# Interface mutations in a minibinder against ribosome hibernation promoting factor

The target was ribosome hibernation promoting factor from Bacteroidota.

Target sequence: MEIRIQSIGFDATEKLKAHIEKKVNKLSRVSEDIHTVDVYLKVVKPETAQNKEAEIKLQIPNAELFASKVTDTFEESVDLSVEALEKQIIKNKEKLRSR

Starting binder sequence: SKFDYSDLSPSDRKEVDSIVDKINKRFGNMKKEFLIQEADSALEAIEKKGKSKKKIRKIYRTFLDEVIGNVSDKEAEIYQSNLMRIANIFKKLQ

This is the structural model for those sequences.
């Protein structure tokens, strides 16, 4: 599994990158088939609360999965996007088993 | 956003570049275009929409603390002040 992190307009520090990698690596608990994980961090509406967007794209065999969340922090936005992707992975697996 | 770096005179571009360099000396890793967008939004929020300077500073502190770490309220104030300096350079074009 390859994790690629891009922050739009700024560079993320090692502390933030380590948090993101830790959370993204939890996806391995629900799927062995993840090839790449692209994480995009963006400040939307810089002067407002709830302006930290984390968009995460997963490449798995035969699919690309996507989640995007906007909260007060990048850490929380990543956590929520990972949680959403975990649900999508589980749903996709259940769909494949019922075939 | 109304702020476009290409609209600035050469001397104003040099001044903006100097402020961007000053911001990045402490906070690092901020692209010029990102900071110009931040400055545009800051000016609009404070002067046109009447938003609290203090509340906006807290949002900047949360951002800076998350991406840099260990950022004080005073450091966030300096960041905000430098964004307003950039905004005031562009305001001269109006």
């Amino acid at each position: 599994m390859e994790i690629r992190i891009q922050s739009i307009g700024f560079d993320a520090t090692e502390k933030l990158k380590a948090h993101i990698e830790k959370k993204v690596n939890k996806l391995s608990r629900v799927s062995e088939d993840i090839h790449t994980v692209d994480v995009y961090l963006k400040v939307v509406k810089p002067e407002t609360a709830q302006n930290k967007e984390a968009e995460i794209k997963l490449q798995i065999p035969n699919a690309e999965l996507f989640a995007s969340k906007v909260t007060d922090t990048f850490e929380e936005s990543v956590d929520l996007s990972v949680e959403a992707l975990e649900k999508q992975i589980i749903k996709n697996k259940e769909k494949l088993r019922s075939r | 956003s109304k702020f476009d770096y290409s609209d600035l005179s050469p001397s104003d571009r040099k001044e903006v570049d100097s402020i961007v360099d000053k911001i990045n000396k402490r906070f690092g890793n901020m692209k010029k275009e990102f900071l110009i967008q931040e400055a545009d939004s800051a000016l609009e929020a404070i002067e046109k929409k009447g938003k609290s300077k203090k509340k906006i500073r807290k949002i900047y502190r949360t951002f800076l603390d998350e991406v840099i770490g260990n950022v004080s309220d005073k450091e966030a104030e300096i960041y905000q002040s430098n964004l307003m300096r950039i905004a005031n350079i562009f305001k001269k074009l109006q």

All structures and binding outcomes here were predicted by computation, and none was measured.

## Helices 2 and 3 of the binder

Trial 1 made Val67Ala in helix 3, where the valine lay against target Phe10 and Phe74 and its backbone hydrogen-bonded to target Thr13. Predicted affinity fell sharply from that of the starting design, and no reliable bound arrangement emerged. Shortening the side chain probably removed hydrophobic packing needed in this setting.

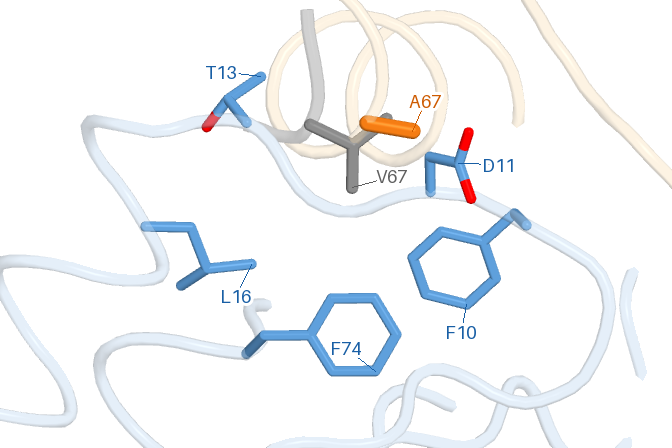
Val67Ala near target Phe10, Thr13 and Phe74, with the old side chain gray, the new one orange and target residues blue. Dashes in these pictures mark polar contacts in a single prediction; some don't hold up in repeat predictions, and the text doesn't count them.

In trial 2, Ile59Gly removed a helix 3 side chain that rested on target loop residues Thr48 and Ala49. Predicted affinity was about the same, so the starting sequence remained the working design. Gly59 only grazed the loop. Binder Glu38 and Ala45 lost their contacts with target Pro46 and Glu47, while binder Gln37 reached target Lys45. The isoleucine's packing seemed either minor or replaceable.

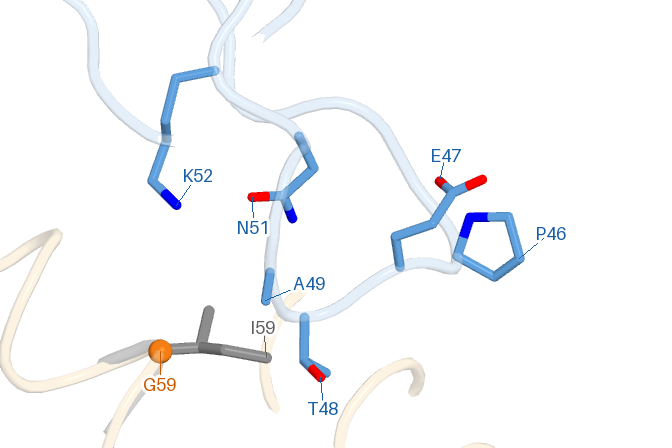
Ile59Gly beside target Glu47, Thr48 and Ala49.

Trial 3 combined Glu38Met/Phe63Ala. Glu38 in helix 2 touched target Pro46, and Phe63 in helix 3 sat among target Phe10, Val43, Lys52 and Phe74. A large fall in predicted affinity followed, and the binder could not be placed with confidence. Removing the ring would leave a gap in a mostly hydrophobic patch, although its effect was not separated from that of Glu38Met.

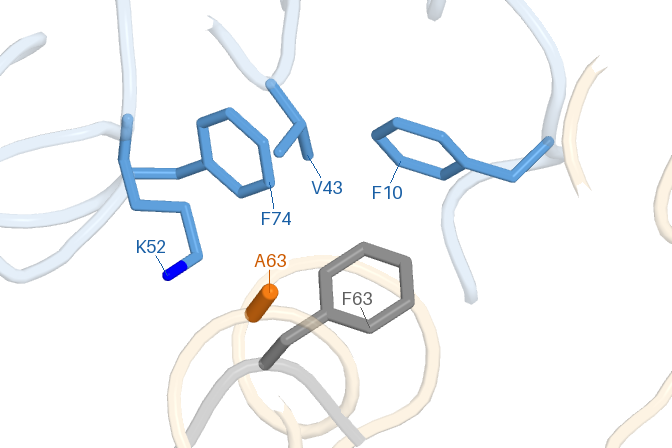
Phe63Ala laid onto the earlier design's pose, with target Phe10, Val43, Lys52 and Phe74.

Trial 4 introduced Asn29Ile/Gln37Ala/Glu38Arg/Glu66Gln. Loop residue Asn29 shared a backbone hydrogen bond with target Asp11, Gln37 in helix 2 had no steady partner, and Glu38 touched target Pro46. Glu66 in helix 3 lay against target Leu16, Thr73 and Phe74 and hydrogen-bonded to the backbone of target Phe74 and Glu75, close to the latter's negative charge. Predicted affinity fell steeply, leaving no dependable complex. Glutamine would ease the charge repulsion but accepts hydrogen bonds less strongly than a carboxylate. That trade may have been costly, though the other mutations could also have been responsible.

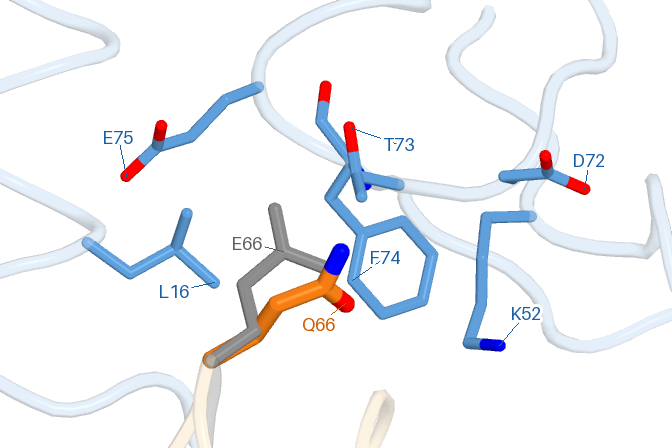
Glu66Gln laid onto the earlier design's pose, near target Leu16, Thr73, Phe74 and Glu75.

## Around target Thr48

Trial 5 tested Lys51Asn/Ile59Val. Lys51, in the loop between helices 2 and 3, brushed target Glu47 and Thr48, while Ile59 rested on target Thr48 and Ala49. Predicted affinity rose, and this variant became the working design. Val59 stayed against target Thr48, which Asn51 only skimmed. Binder Asn29, Glu38 and Ala45 lost their packing with target Asp11, Pro46 and Glu47, respectively. The contacts did not explain the gain, and neither mutation could be credited alone.

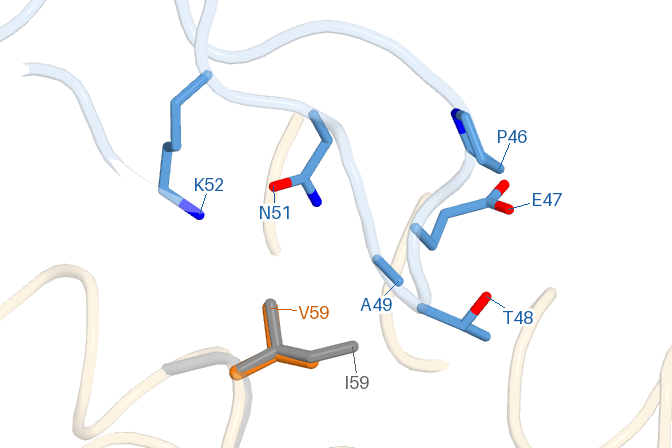
Ile59Val beside target Glu47, Thr48 and Ala49.

## Around target Gly9, Thr13 and Phe74

Trial 6 applied Val67Ala to the new working design, in which Val67 touched target Phe10 and Phe74 and shared a backbone hydrogen bond with target Thr13. Predicted affinity fell by a wide margin. No convincing complex was obtained, suggesting that this arrangement of helix 3 still depended on the valine.

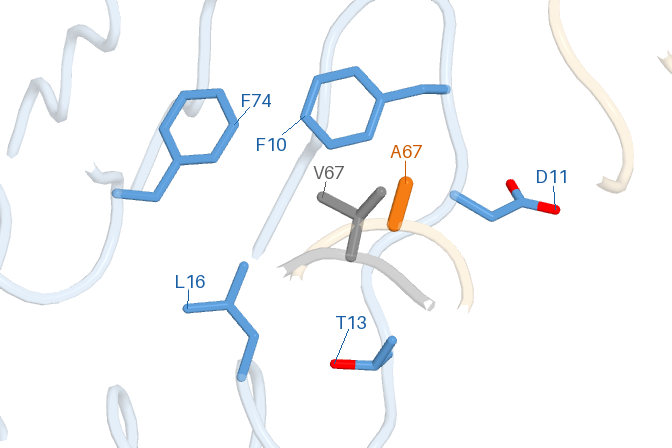
Val67Ala with target Phe10, Thr13, Leu16 and Phe74.

Trial 7 made Met30Phe/Ile46Phe/Thr62Ser/Glu66Ser. Loop residue Met30 grazed target Gly9 and Phe10, Ile46 in helix 2 had no steady contact, and Thr62 in helix 3 brushed target Asp72 and Thr73. Glu66 held the backbone of target Phe74 and Glu75. The result was a large fall in predicted affinity, with no reliable placement of the binder. Serine was probably too short to replace the glutamate's hydrogen bonds, but the added aromatic rings might also have disturbed the binder's own packing.

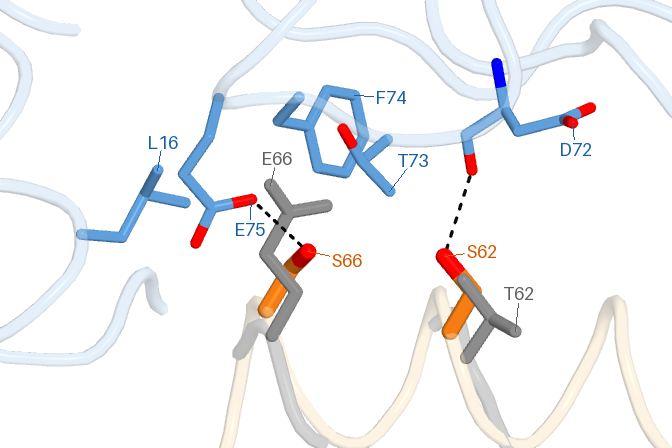
Glu66Ser and Thr62Ser near target Asp72, Thr73, Phe74 and Glu75.

Trial 8 combined Lys31Glu/Glu38Gln/Asn51Ile/Ile68Val. Loop residue Lys31 lay against target Gly9, joined to it by a backbone hydrogen bond. Glu38, Asn51 and Ile68 (helix 3) made only glancing contact with target Val43, Thr48 and Thr13, respectively. Predicted affinity rose, and all four mutations were carried forward. Glu31 kept the bond to target Gly9 despite the charge reversal, as a backbone interaction can. Gln38 settled against target Pro46, and binder Ala45 and Val59 reached target Glu47, while Ile51 and Val68 remained marginal. Binder Val67 lost its backbone bond to target Thr13. Closer packing along the target's Pro46 loop may have helped, but no single mutation was isolated.

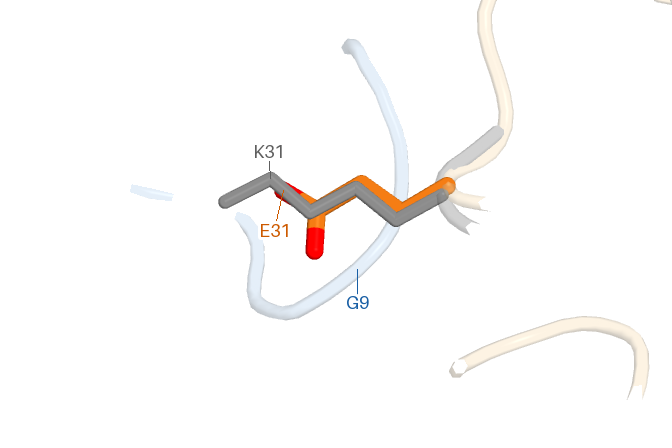
Lys31Glu next to target Gly9.

Trial 9 made Val67Ala in this background, where the valine lay against target Phe10 and Phe74. Predicted affinity rose, and the mutation joined the working design. Ala67 retained the contact with target Phe10. The backbone of binder Glu66 now hydrogen-bonded to target Thr13, and its charge was no longer close to that of target Glu75. The smaller residue plausibly let helix 3 settle differently. Unlike in trials 1 and 6, Val67 had already lost its own bond to target Thr13, so there may have been less to disrupt.

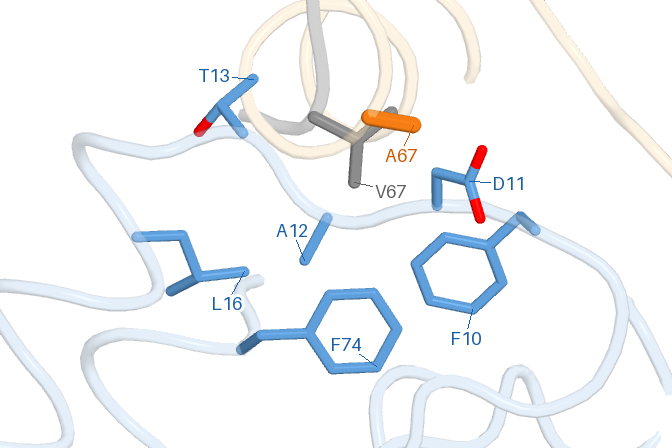
Val67Ala among target Phe10, Ala12, Thr13 and Phe74.

## The target's Phe10 patch and Glu47 loop

Trial 10 tested Lys49Tyr/Phe63Val. Lys49 in helix 2 formed a salt bridge with target Glu47, and Phe63 nestled among target Phe10, Val43, Lys52 and Phe74. Predicted affinity fell sharply, and the binding mode became uncertain. Tyrosine cannot form the salt bridge, and valine cannot fill the space of a ring. Either loss could have mattered, although trial 3 also pointed toward Phe63.

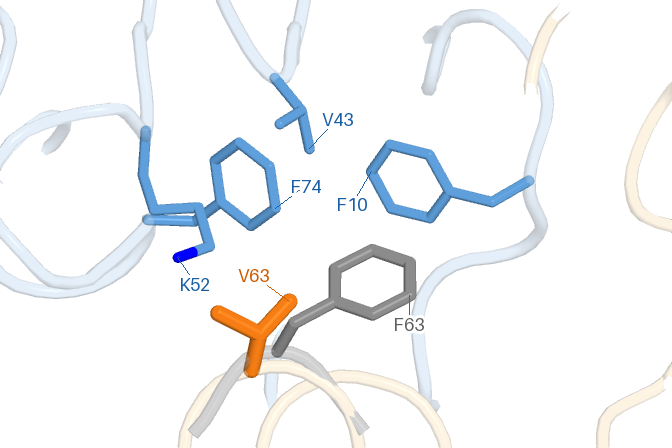
Phe63Val laid onto the earlier design's pose, with target Phe10, Val43, Lys52 and Phe74.

In trial 11, Phe34Ile/Gln37Ser altered helix 2, where Phe34 covered target Gly9, Phe10 and Val43 and Gln37 skimmed target Pro46. There was a large fall in predicted affinity and no trustworthy complex. Given how little Gln37 touched, the likelier cause was the exchange of a flat ring for a shorter, branched side chain.

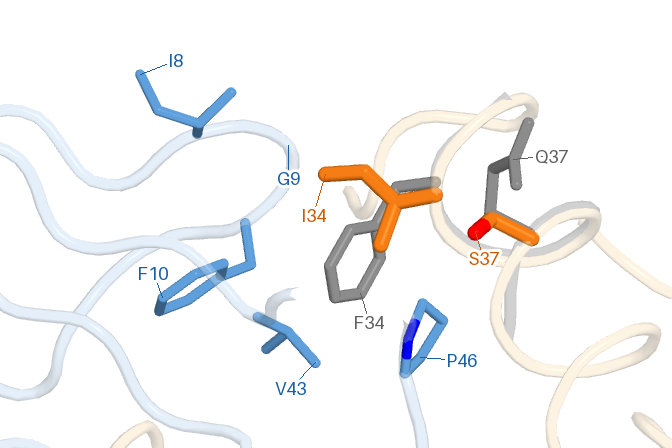
Phe34Ile and Gln37Ser laid onto the earlier design's pose, near target Gly9, Phe10, Val43 and Pro46.

Trial 12 made Ile51Phe at a loop position that by then rested on target Thr48. Predicted affinity fell far below that of the working design. Phe51 still lay against the same threonine, so the contacts offered no explanation. The larger ring may have fitted poorly between the binder and target loops.

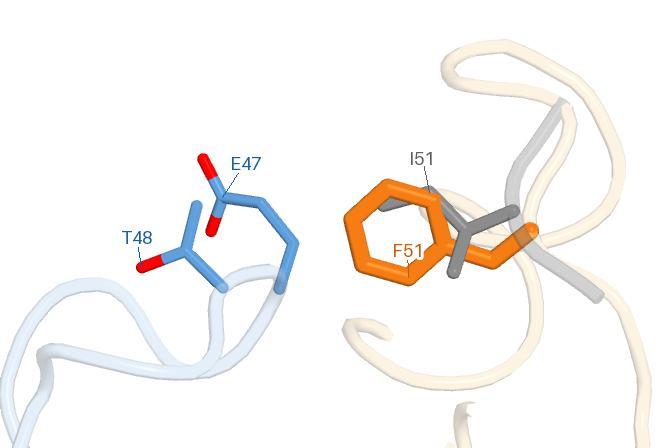
Ile51Phe beside target Glu47 and Thr48.

## Along the faces of helices 2 and 3

Trial 13 introduced Asn29Met/Ser41Glu/Asp65Glu/Glu66Pro. Asn29 brushed target Gly9 through Asp11, Ser41 in helix 2 touched target Pro46, and Asp65 in helix 3 grazed target Thr13. Glu66 hydrogen-bonded to target Thr13, Phe74 and Glu75. Predicted affinity fell steeply, with no credible bound arrangement. Proline lacks the carboxylate and tends to distort helices, which made it the leading suspect, though it was not tested alone.

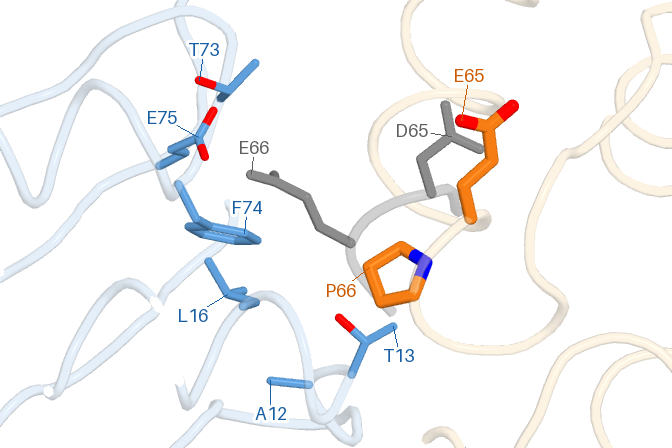
Glu66Pro and Asp65Glu laid onto the earlier design's pose, near target Thr13, Phe74 and Glu75.

Trial 14 paired Gln37Glu/Ala42Leu at helix 2 positions that scarcely reached target Pro46. Predicted affinity held roughly steady, and the pair was not kept. Neither new side chain made lasting contact with the target, and binder Ser41 lost its packing against target Pro46. This edge of the interface appeared to tolerate both added charge and added bulk.

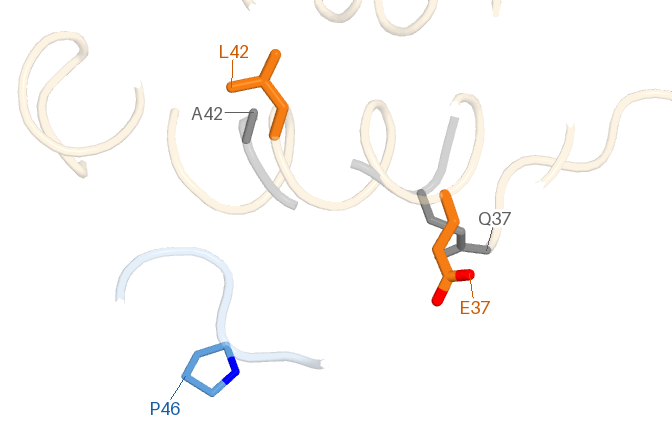
Gln37Glu and Ala42Leu near target Pro46.

In trial 15, Phe34Tyr added a hydroxyl to the ring that covered target Gly9, Phe10 and Val43. Predicted affinity fell heavily, and the binder no longer had a well-defined position. The hydroxyl probably clashed or was buried without a hydrogen-bonding partner. Together with trial 11, this suggested a site that needed both the shape and the nonpolar character of phenylalanine.

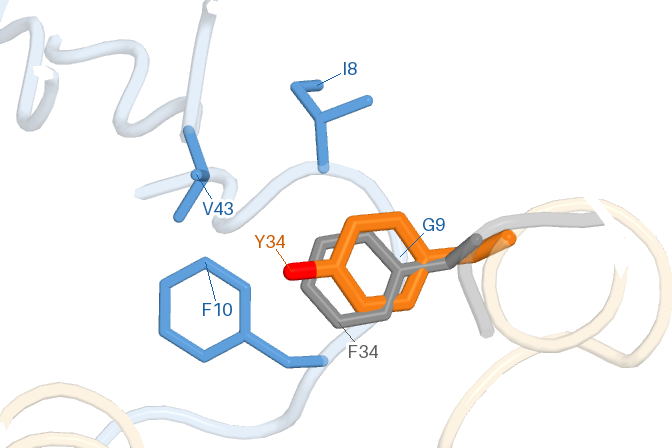
Phe34Tyr with target Ile8, Gly9, Phe10 and Val43.

Trial 16 reversed a helix 3 charge with Asp65Lys, where the aspartate lightly touched target Thr13. Predicted affinity was essentially unchanged, and the working design was retained. Lys65 made the same faint contact, so charge at this position seemed to matter little.

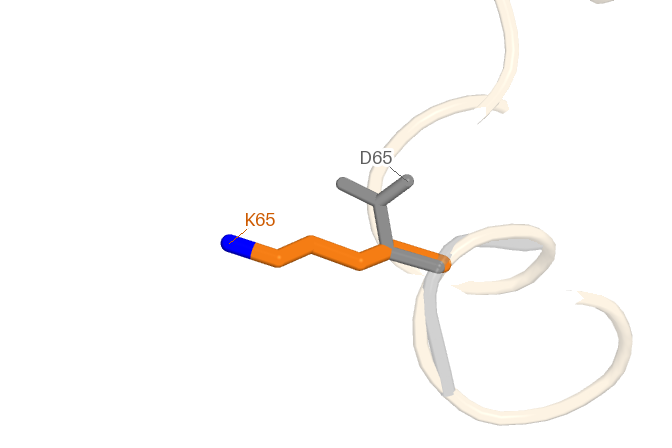
Asp65Lys, with no target residue close enough to be drawn.

## The whole interface

The best design came from trial 9 and carried Lys31Glu/Glu38Gln/Lys51Ile/Ile59Val/Val67Ala/Ile68Val. Its predicted affinity was far above that of the starting design, and its interface was modelled with confidence.

Final binder sequence: SKFDYSDLSPSDRKEVDSIVDKINKRFGNMEKEFLIQQADSALEAIEKKGISKKKIRKVYRTFLDEAVGNVSDKEAEIYQSNLMRIANIFKKLQ

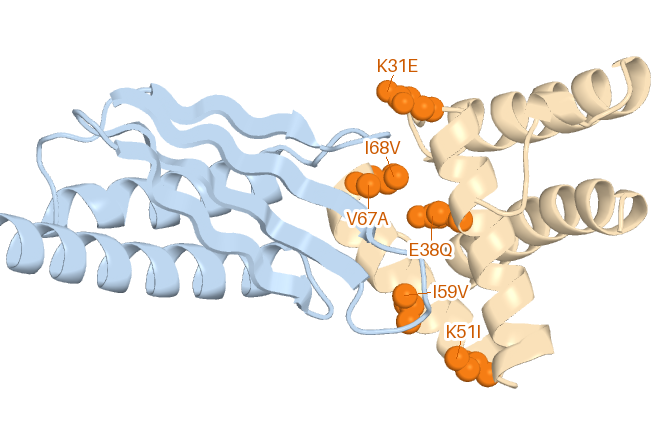
The final complex, with the target pale blue, the binder pale orange and side chains that differ from the start as orange spheres.

The predictions favored phenylalanines at binder positions 34 and 63, against the hydrophobic patch of target Phe10, Val43 and Phe74. They also favored keeping binder Glu66, with its side chain bonded to the backbone of target Phe74 and Glu75 and its own backbone bonded to target Thr13. The evidence was most direct for Phe34, because positions 63 and 66 were only changed alongside others.

Around this core, the favored binder used the backbone of residue 31 to hold target Gly9. It met target Pro46 with the neutral Gln38 and Ser41, target Glu47 with the positive Lys49, and target Thr48 with the aliphatic Ile51 and Val59. Binder positions 37, 42 and 65 tolerated some changes without benefit.

The predictions argued against tyrosine at binder position 34, phenylalanine at 51 and, less directly, smaller side chains at 34 or 63 or loss of the glutamate at 66. Alanine at 67 was favored only after the trial 8 mutations were in place, so the preferred size there depended on the rest of the binder.